# A helical minibinder against Hexamita inflata peptidyl-prolyl isomerase

## The starting design

The starting design is a 78-residue minibinder that lays two helices across the strands and loops of a peptidyl-prolyl cis-trans isomerase from Hexamita inflata. Every structure and binding outcome here comes from computation, not experiment.

Target sequence: MLFSCVLAQQYMKVTHHAVLDIFNLNQPIGQIRIALFGADYPNIVSNFMQLANGPENRQYAYCPFHSIIKNFMIQTGDFQRGDGRGKAILIQEPLETIQRNMPTTYSVAQTDGSQFYIVTGKQNHMKDPVFGHVIEGHYLVNWINEQNVDILNRPLSRIDIGGSRAEPVQEYILRIND

Starting binder: EEEEDEESDEEEEEKLEEDLEIFLENFGKLFRDFIEFARDDDDDDEEGLEFFRMLLKNFIRNFKKLLKLLIEVRRRRR

Computed backbone of the complex, before any changes:
């Protein structure tokens, strides 16, 4: 059936960009740029913006990638504990919980408070809100995806966000394939 | 040397217990995600079931490894 063979396309309004400076063992190894969907996820994006631009102790800077599951996702953003148990958020409003768009490879999804993950597999059936999409640095996401991990999926060599920033952009429509 | 080994076993047990807490947190999230998937009225159940089966398989394997290590350390200390 041709309908079932049509590539799924999604169009999302981008309101902000974030840039994550990625380090491995204290060496900068590149940047990941994320388009953020603040129209569909205003509270999640507001919280993300505060942490991306935040001061010491309330920031995504220095957060490790604390979980890497090959060809599923890479997870970070635990600014409290760095191990996946931190669940704090910085805003007063509740975060959105309903998934309004389908996850694809390079989708950025919210989980457990301020934590987020980047999808690295072809299929993802999680129902977490997909509030962003990686638009630059796919090679680096793929490199992180391939790193060796321990039995808790923690990378054997520290990989972290050495710095971050986020800013509003002139709104545009991003077409997301697959 | 024997006291050093006993102190190392105590530290290892504490680390394994903390790792188990982290594992249980991660598994709890996976379980909630599976429940949300199972409630969804989606016709694509076979692919989603395989996706979750693969994730669960990896979690169960790692749980067995953690539990074996913890039991072994506790046996050495008793």
């Amino acid at each position: 059936m041709l309908f079932s063979c049509v590539l799924a396309q999604q169009y999302m309004k981008v309101t902000h960009h974030a840039v994550l400076d990625i380090f491995n063992l204290n060496q900068p190894i590149g940047q990941i740029r994320i388009a953020l969907f603040g129209a569909d996820y205003p509270n999640i994006v507001s919280n993300f913006m505060q942490l991306a631009n935040g001061p010491e102790n309330r920031q995504y800077a220095y957060c490790p990638f604390h979980s890497i599951i090959k060809n599923f996702m890479i997870q970070t953003g635990d600014f409290q504990r760095g191990d996946g148990r931190g669940k704090a958020i910085l805003i007063q409003e509740p975060l959105e919980t309903i998934q309004r768009n389908m996850p694809t490879t390079y989708s950025v999804a919210q989980t457990d408070g301020s934590q987020f993950y980047i999808v690295t597999g072809k299929q993802n059936h999680m129902k977490d809100p997909v509030f962003g999409h990686v638009i630059e640095g796919h090679y680096l996401v793929n490199w992180i995806n391939e790193q060796n991990v321990d039995i808790l999926n923690r990378p054997l060599s520290r990989i972290d966000i050495g710095g971050s920033r986020a800013e509003p952009v002139q709104e545009y429509i991003l077409r997301i394939n697959d | 040397e024997e006291e050093e080994d006993e102190e190392s076993d105590e530290e290892e047990e504490e680390k394994l217990e903390e790792d188990l807490e982290i594992f249980l947190e991660n598994f709890g999230k996976l379980f909630r995600d599976f429940i949300e998937f199972a409630r969804d009225d989606d016709d694509d159940d076979e692919e989603g079931l395989e996706f979750f089966r693969m994730l669960l398989k990896n979690f169960i394997r790692n749980f067995k490894k953690l539990l074996k290590l913890l039991i072994e350390v506790r046996r050495r200390r008793r």

Helix 1 makes largely charged contacts: E18 and E21 pair with target R85, D19 with target R154, E25 with target K87, and K29 with target D128. Its I22 rests against target D83, R85 and L152. On helix 2, F51, F52 and L55 cover the region around target F72, H125 and M126, while N62 and L66 meet target I151.

## K29F/D33S

With K29F/D33S, the predicted association with the target improves. On helix 1, F29 trades a salt bridge to target D128 for packing against target F72, M73, T111, Y117 and M126. S33 removes a negative charge near target D128, keeps contact with M126, and adds contact with F72 and a hydrogen bond to the H125 backbone.

The pose shifts: binder N26 gains hydrogen bonds to target S67 and the L152 backbone, and binder D40 loses target K127. Uncharged side chains plausibly suit this largely nonpolar patch, though neither mutation can be credited alone. This mutant becomes the incumbent.

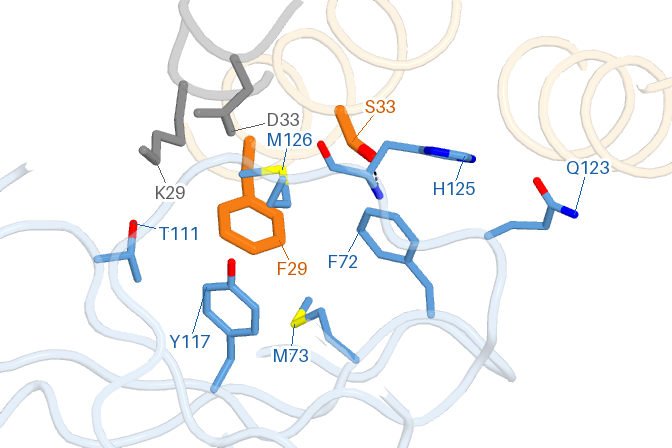
K29F/D33S near target F72, M73, Y117, H125 and M126, with old side chains gray, new ones orange and target residues blue. Here and below, any dashes link polar atoms that lie close in one sampled model; only those that persist from model to model count as bonds in the text.

## L30V

Modelled binding under L30V is improved. Leucine at this helix 1 position touches target F72; valine touches both I69 and F72, although binder F29 loses target T111 and binder R32 loses a salt bridge to target D128. The shorter, branched side chain may fit these hydrophobic strand residues more closely. L30V joins the incumbent.

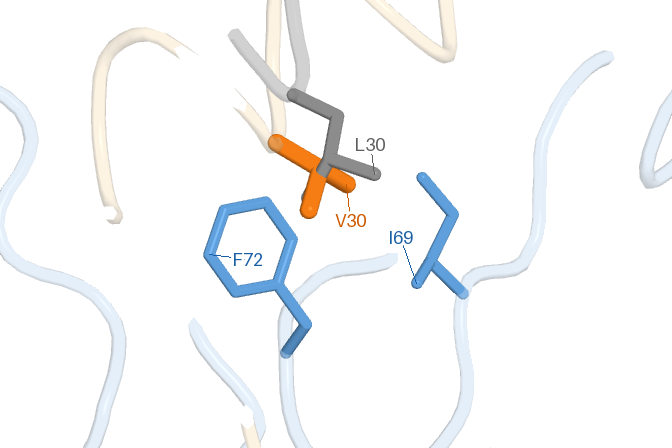
L30V beside target I69 and F72.

## E18D/N26Q

E18D/N26Q: no appreciable change in predicted binding. The shorter acid at binder position 18 still pairs with target R85. Q26 keeps the hydrogen bond to the target L152 backbone and exchanges S67 for N153 as its other partner. Both helix 1 mutations conserve their chemistry, and the incumbent stays.

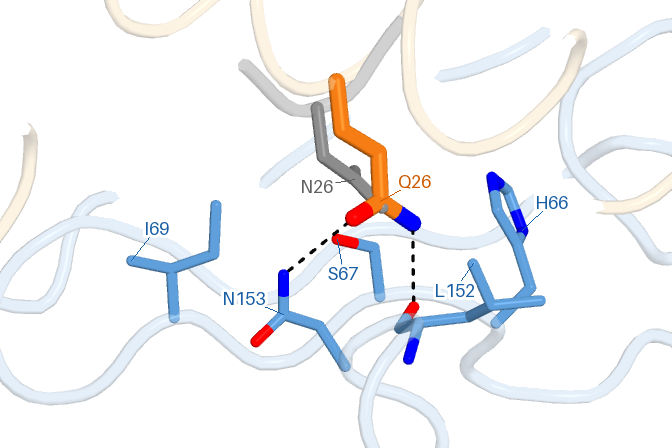
N26Q among target S67, L152 and N153.

## F23L/F37Y

With F23L/F37Y, the modelled association deteriorates. On helix 1, F23 only grazes target I151 and L152, whereas L23 packs against L152. Position 37 touches target H125 with either ring. Binder V30 loses target I69, but this mutant alone cannot assign the cost to either mutation. The pair is dropped.

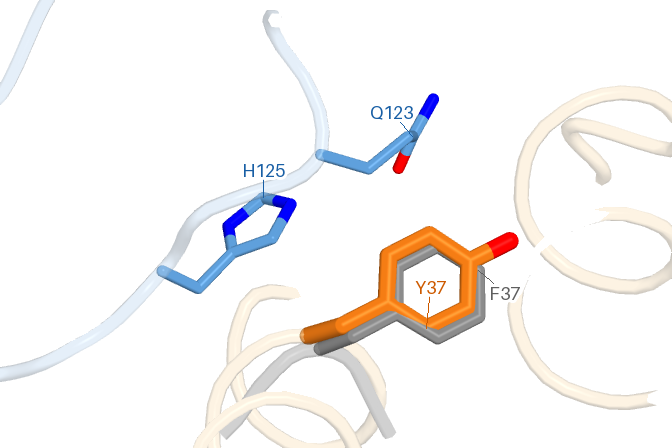
F37Y beside target Q123 and H125.

## F37Y

Binding under F37Y alone is predicted to be preserved. The ring still lies against target H125, and the added hydroxyl gains no hydrogen bond to the target. This points to F23L as the liability in the preceding pair. The incumbent keeps F37.

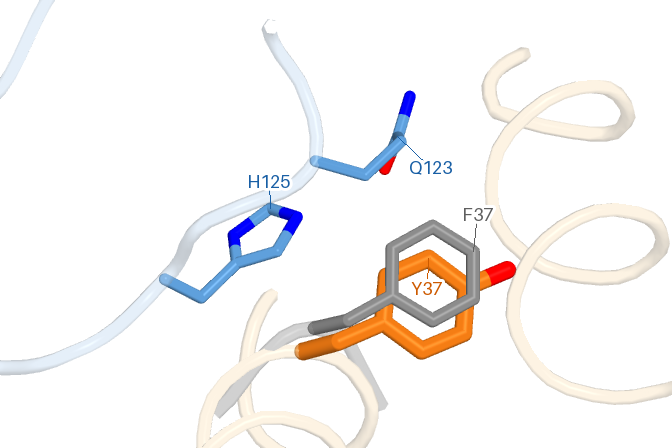
The single mutation F37Y with target Q123 and H125.

## N26Q

N26Q: essentially unchanged binding in the model. The longer amide again bonds to target N153 and the L152 backbone, giving up S67. Target I69 loses binder V30 but gains binder F59. Either amide seems able to serve this polar site, and N26 stays.

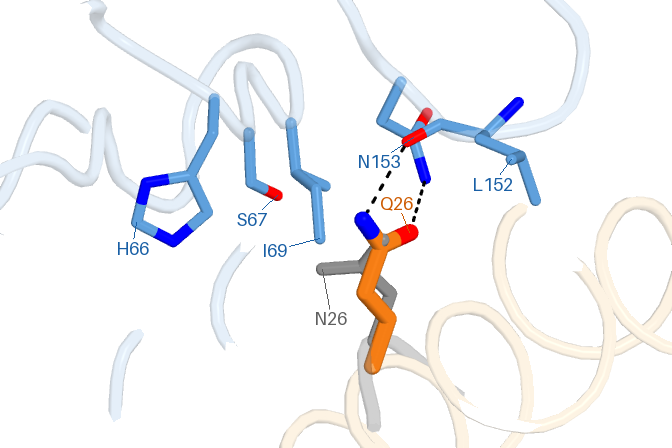
N26Q alone, with target S67, I69, L152 and N153.

## F31I/R32K

With F31I/R32K, the computed association seems to hold. Position 31 on helix 1 has no persistent target contact with either side chain. Lysine at 32 retains both arginine's charge and its packing against target M126. Neither mutation is carried forward.

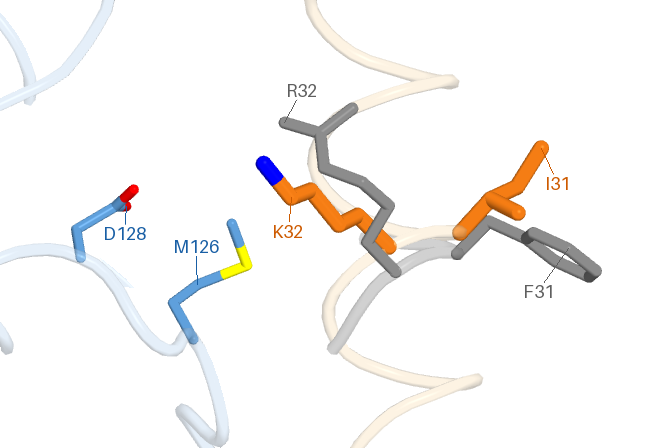
F31I/R32K with target M126 and D128.

## F23L

Predicted binding under F23L alone is impaired. Leucine makes firmer contact with target L152 than phenylalanine does, yet binder V30 loses target I69 and F72. The ring may help position helix 1, an inference that its faint direct contacts cannot confirm. The incumbent keeps F23.

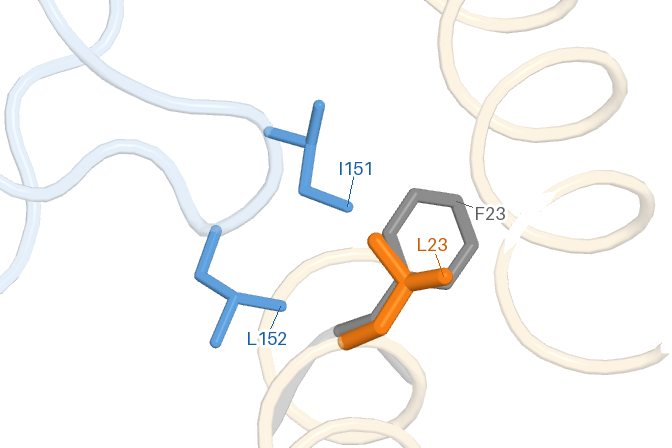
F23L beside target I151 and L152.

## E18D/E36N

E18D/E36N: no real change in expected binding. On helix 1, D18 maintains the salt bridge to target R85. N36 keeps glutamate's contacts with target H125 and K127 and adds a hydrogen bond to the H125 backbone. Lost links from binder S33 to target Q123 and binder E47 to target K122 may offset that gain. The incumbent stands.

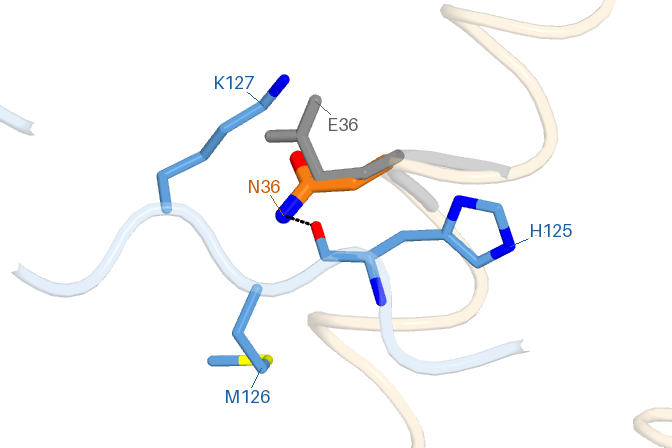
E36N alongside target H125, M126 and K127.

## R32S/S33A

With R32S/S33A, the association is predicted to hold. Both smaller helix 1 residues still touch target M126, and A33 retains target F72. Serine's hydrogen bonds to the target Q123 and H125 backbone disappear, suggesting they are dispensable in this combination. The pair is not adopted.

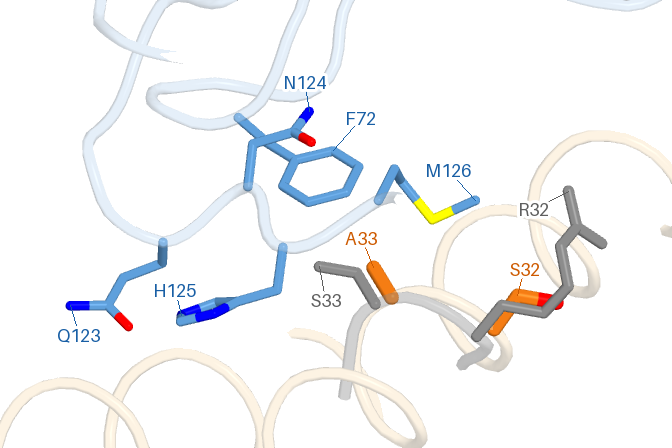
R32S/S33A near target F72, Q123, H125 and M126.

## D19R

Computed binding under D19R is preserved. This helix 1 position packs against target L152 with either charge, even though arginine brings a positive group near target R154. The incumbent's D19 already lacks the starting salt bridge to R154, which may explain the tolerance. D19 stays.

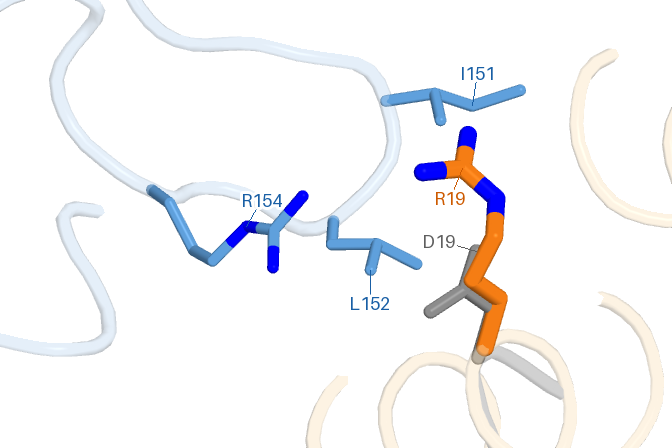
D19R near target I151, L152 and R154.

## N62F

N62F: a worse binder by prediction. Both side chains touch target I151 from helix 2, so the ring finds no new partner. Binder V30 loses target I69 and binder F51 loses target N71, suggesting that the extra bulk disturbs the seating despite gains elsewhere. The incumbent keeps N62.

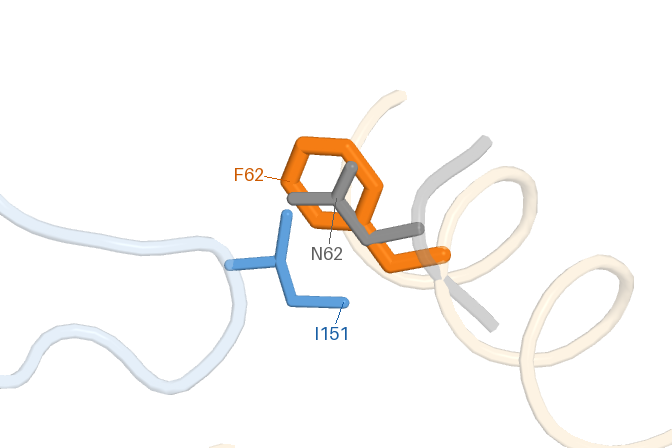
N62F beside target I151.

## F29I

With F29I, the modelled association appears to hold. Isoleucine keeps helix 1 against target F72 and M126 but no longer reaches M73 or Y117. Nonpolar contact with F72 and M126 may therefore matter more than aromaticity. F29 remains.

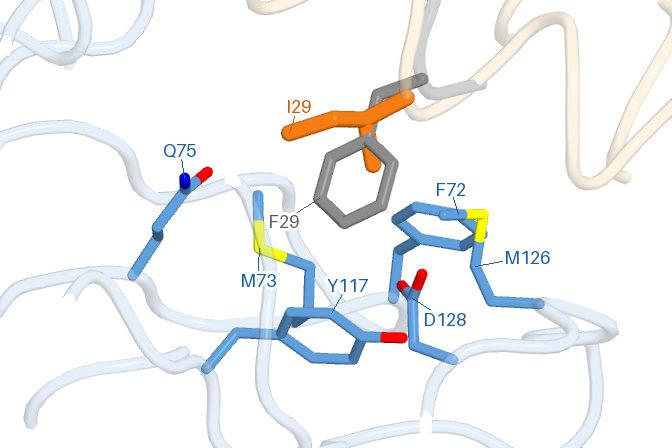
F29I among target F72, M73, Y117 and M126.

## F51L

Binding under F51L is expected to be impaired. The helix 2 phenylalanine lies against target N71, F72 and Q123, whereas leucine only brushes N71 and Q123. Binder F52 and L55 pick up target F72, but binder V30 and L55 lose target I69. The ring's reach seems important, and F51 stays.

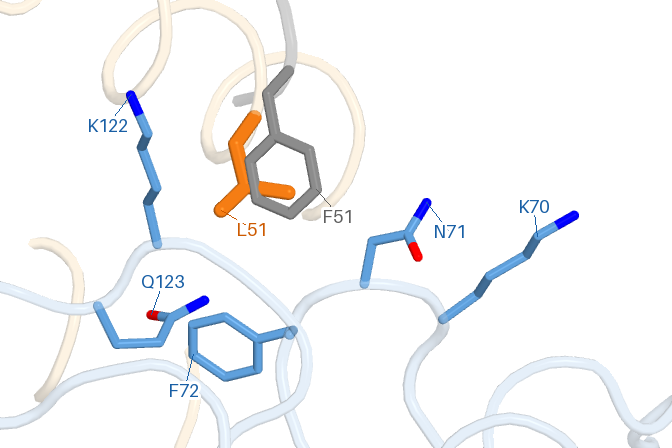
F51L facing target N71, F72 and Q123.

## S33V

S33V: much the same predicted binding. Valine replaces serine's hydrogen bonds to the target backbone with packing against target H125, while keeping F72 and M126. Its helix 1 neighbours F29 and R32 lose target M126, so gains and losses may balance. The incumbent keeps S33.

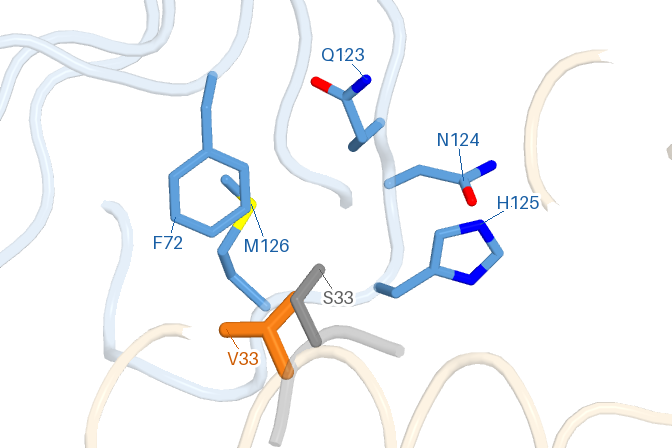
S33V with target F72, Q123, H125 and M126.

## N26F

With N26F, the predicted association deteriorates sharply. The ring touches target H66 and S67 but cannot make asparagine's hydrogen bonds to S67 and the L152 backbone. One turn along helix 1, V30 loses target I69 and F72. Unsatisfied polar groups and excess bulk probably both contribute, and the mutation is dropped.

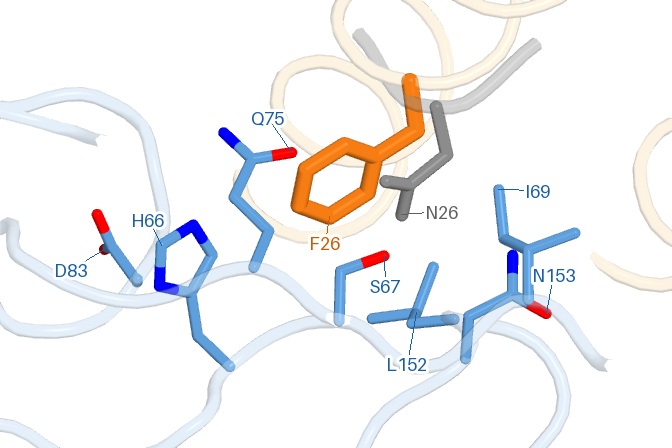
N26F among target H66, S67, L152 and N153.

## D19I/L55V

Modelled binding under D19I/L55V is impaired. I19 keeps helix 1 in contact with target L152, but on helix 2, V55 loses leucine's hold on target I69, which binder F59 now touches. The shortening at 55 is the likelier cause, given that position 19 tolerates arginine, although neither mutation is tested alone. The incumbent stands.

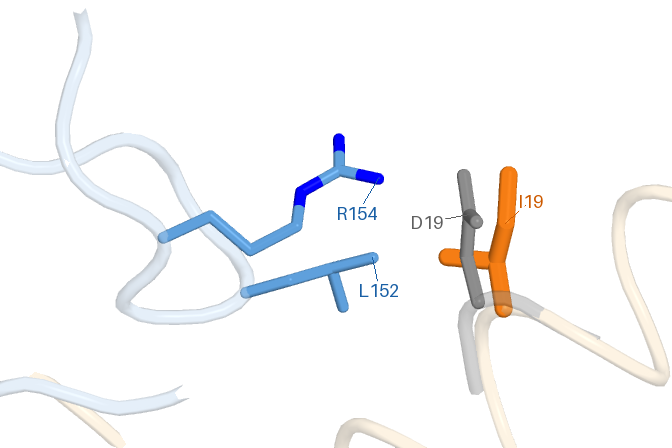
D19I beside target L152 and R154.

## The final design: K29F/L30V/D33S

The best design carries K29F/L30V/D33S. It is predicted to bind far better than the start, with a confidently modelled interface.

Final binder: EEEEDEESDEEEEEKLEEDLEIFLENFGFVFRSFIEFARDDDDDDEEGLEFFRMLLKNFIRNFKKLLKLLIEVRRRRR

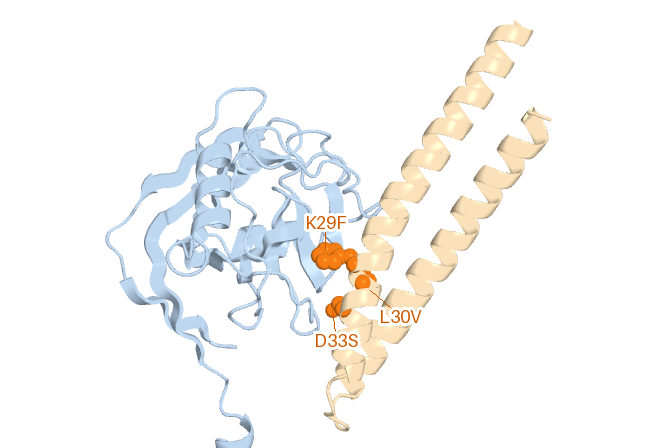
The final complex, with the target pale blue, the binder pale orange and the side chains of K29F/L30V/D33S as orange spheres.

## What this target wants

The predictions favor nonpolar cover over target I69, F72 and M126. On the binder, that means phenylalanine or isoleucine at 29, valine over leucine at 30, phenylalanine at 51 and probably leucine at 55. Position 33 suits a small, uncharged residue, with hydrogen bonding apparently optional. Position 26 calls for an amide that can bond to the target L152 backbone and to S67 or N153.

At the edge, binder acids at 18 and 21 pair with target R85, and positions 19, 31, 32, 36 and 37 accept the tested changes without predicted gain, leaving aside the unresolved D19I. The predictions argue against phenylalanine at 62 and especially at 26, and against trimming F51 or F23 to leucine, even though F23 hardly meets the target.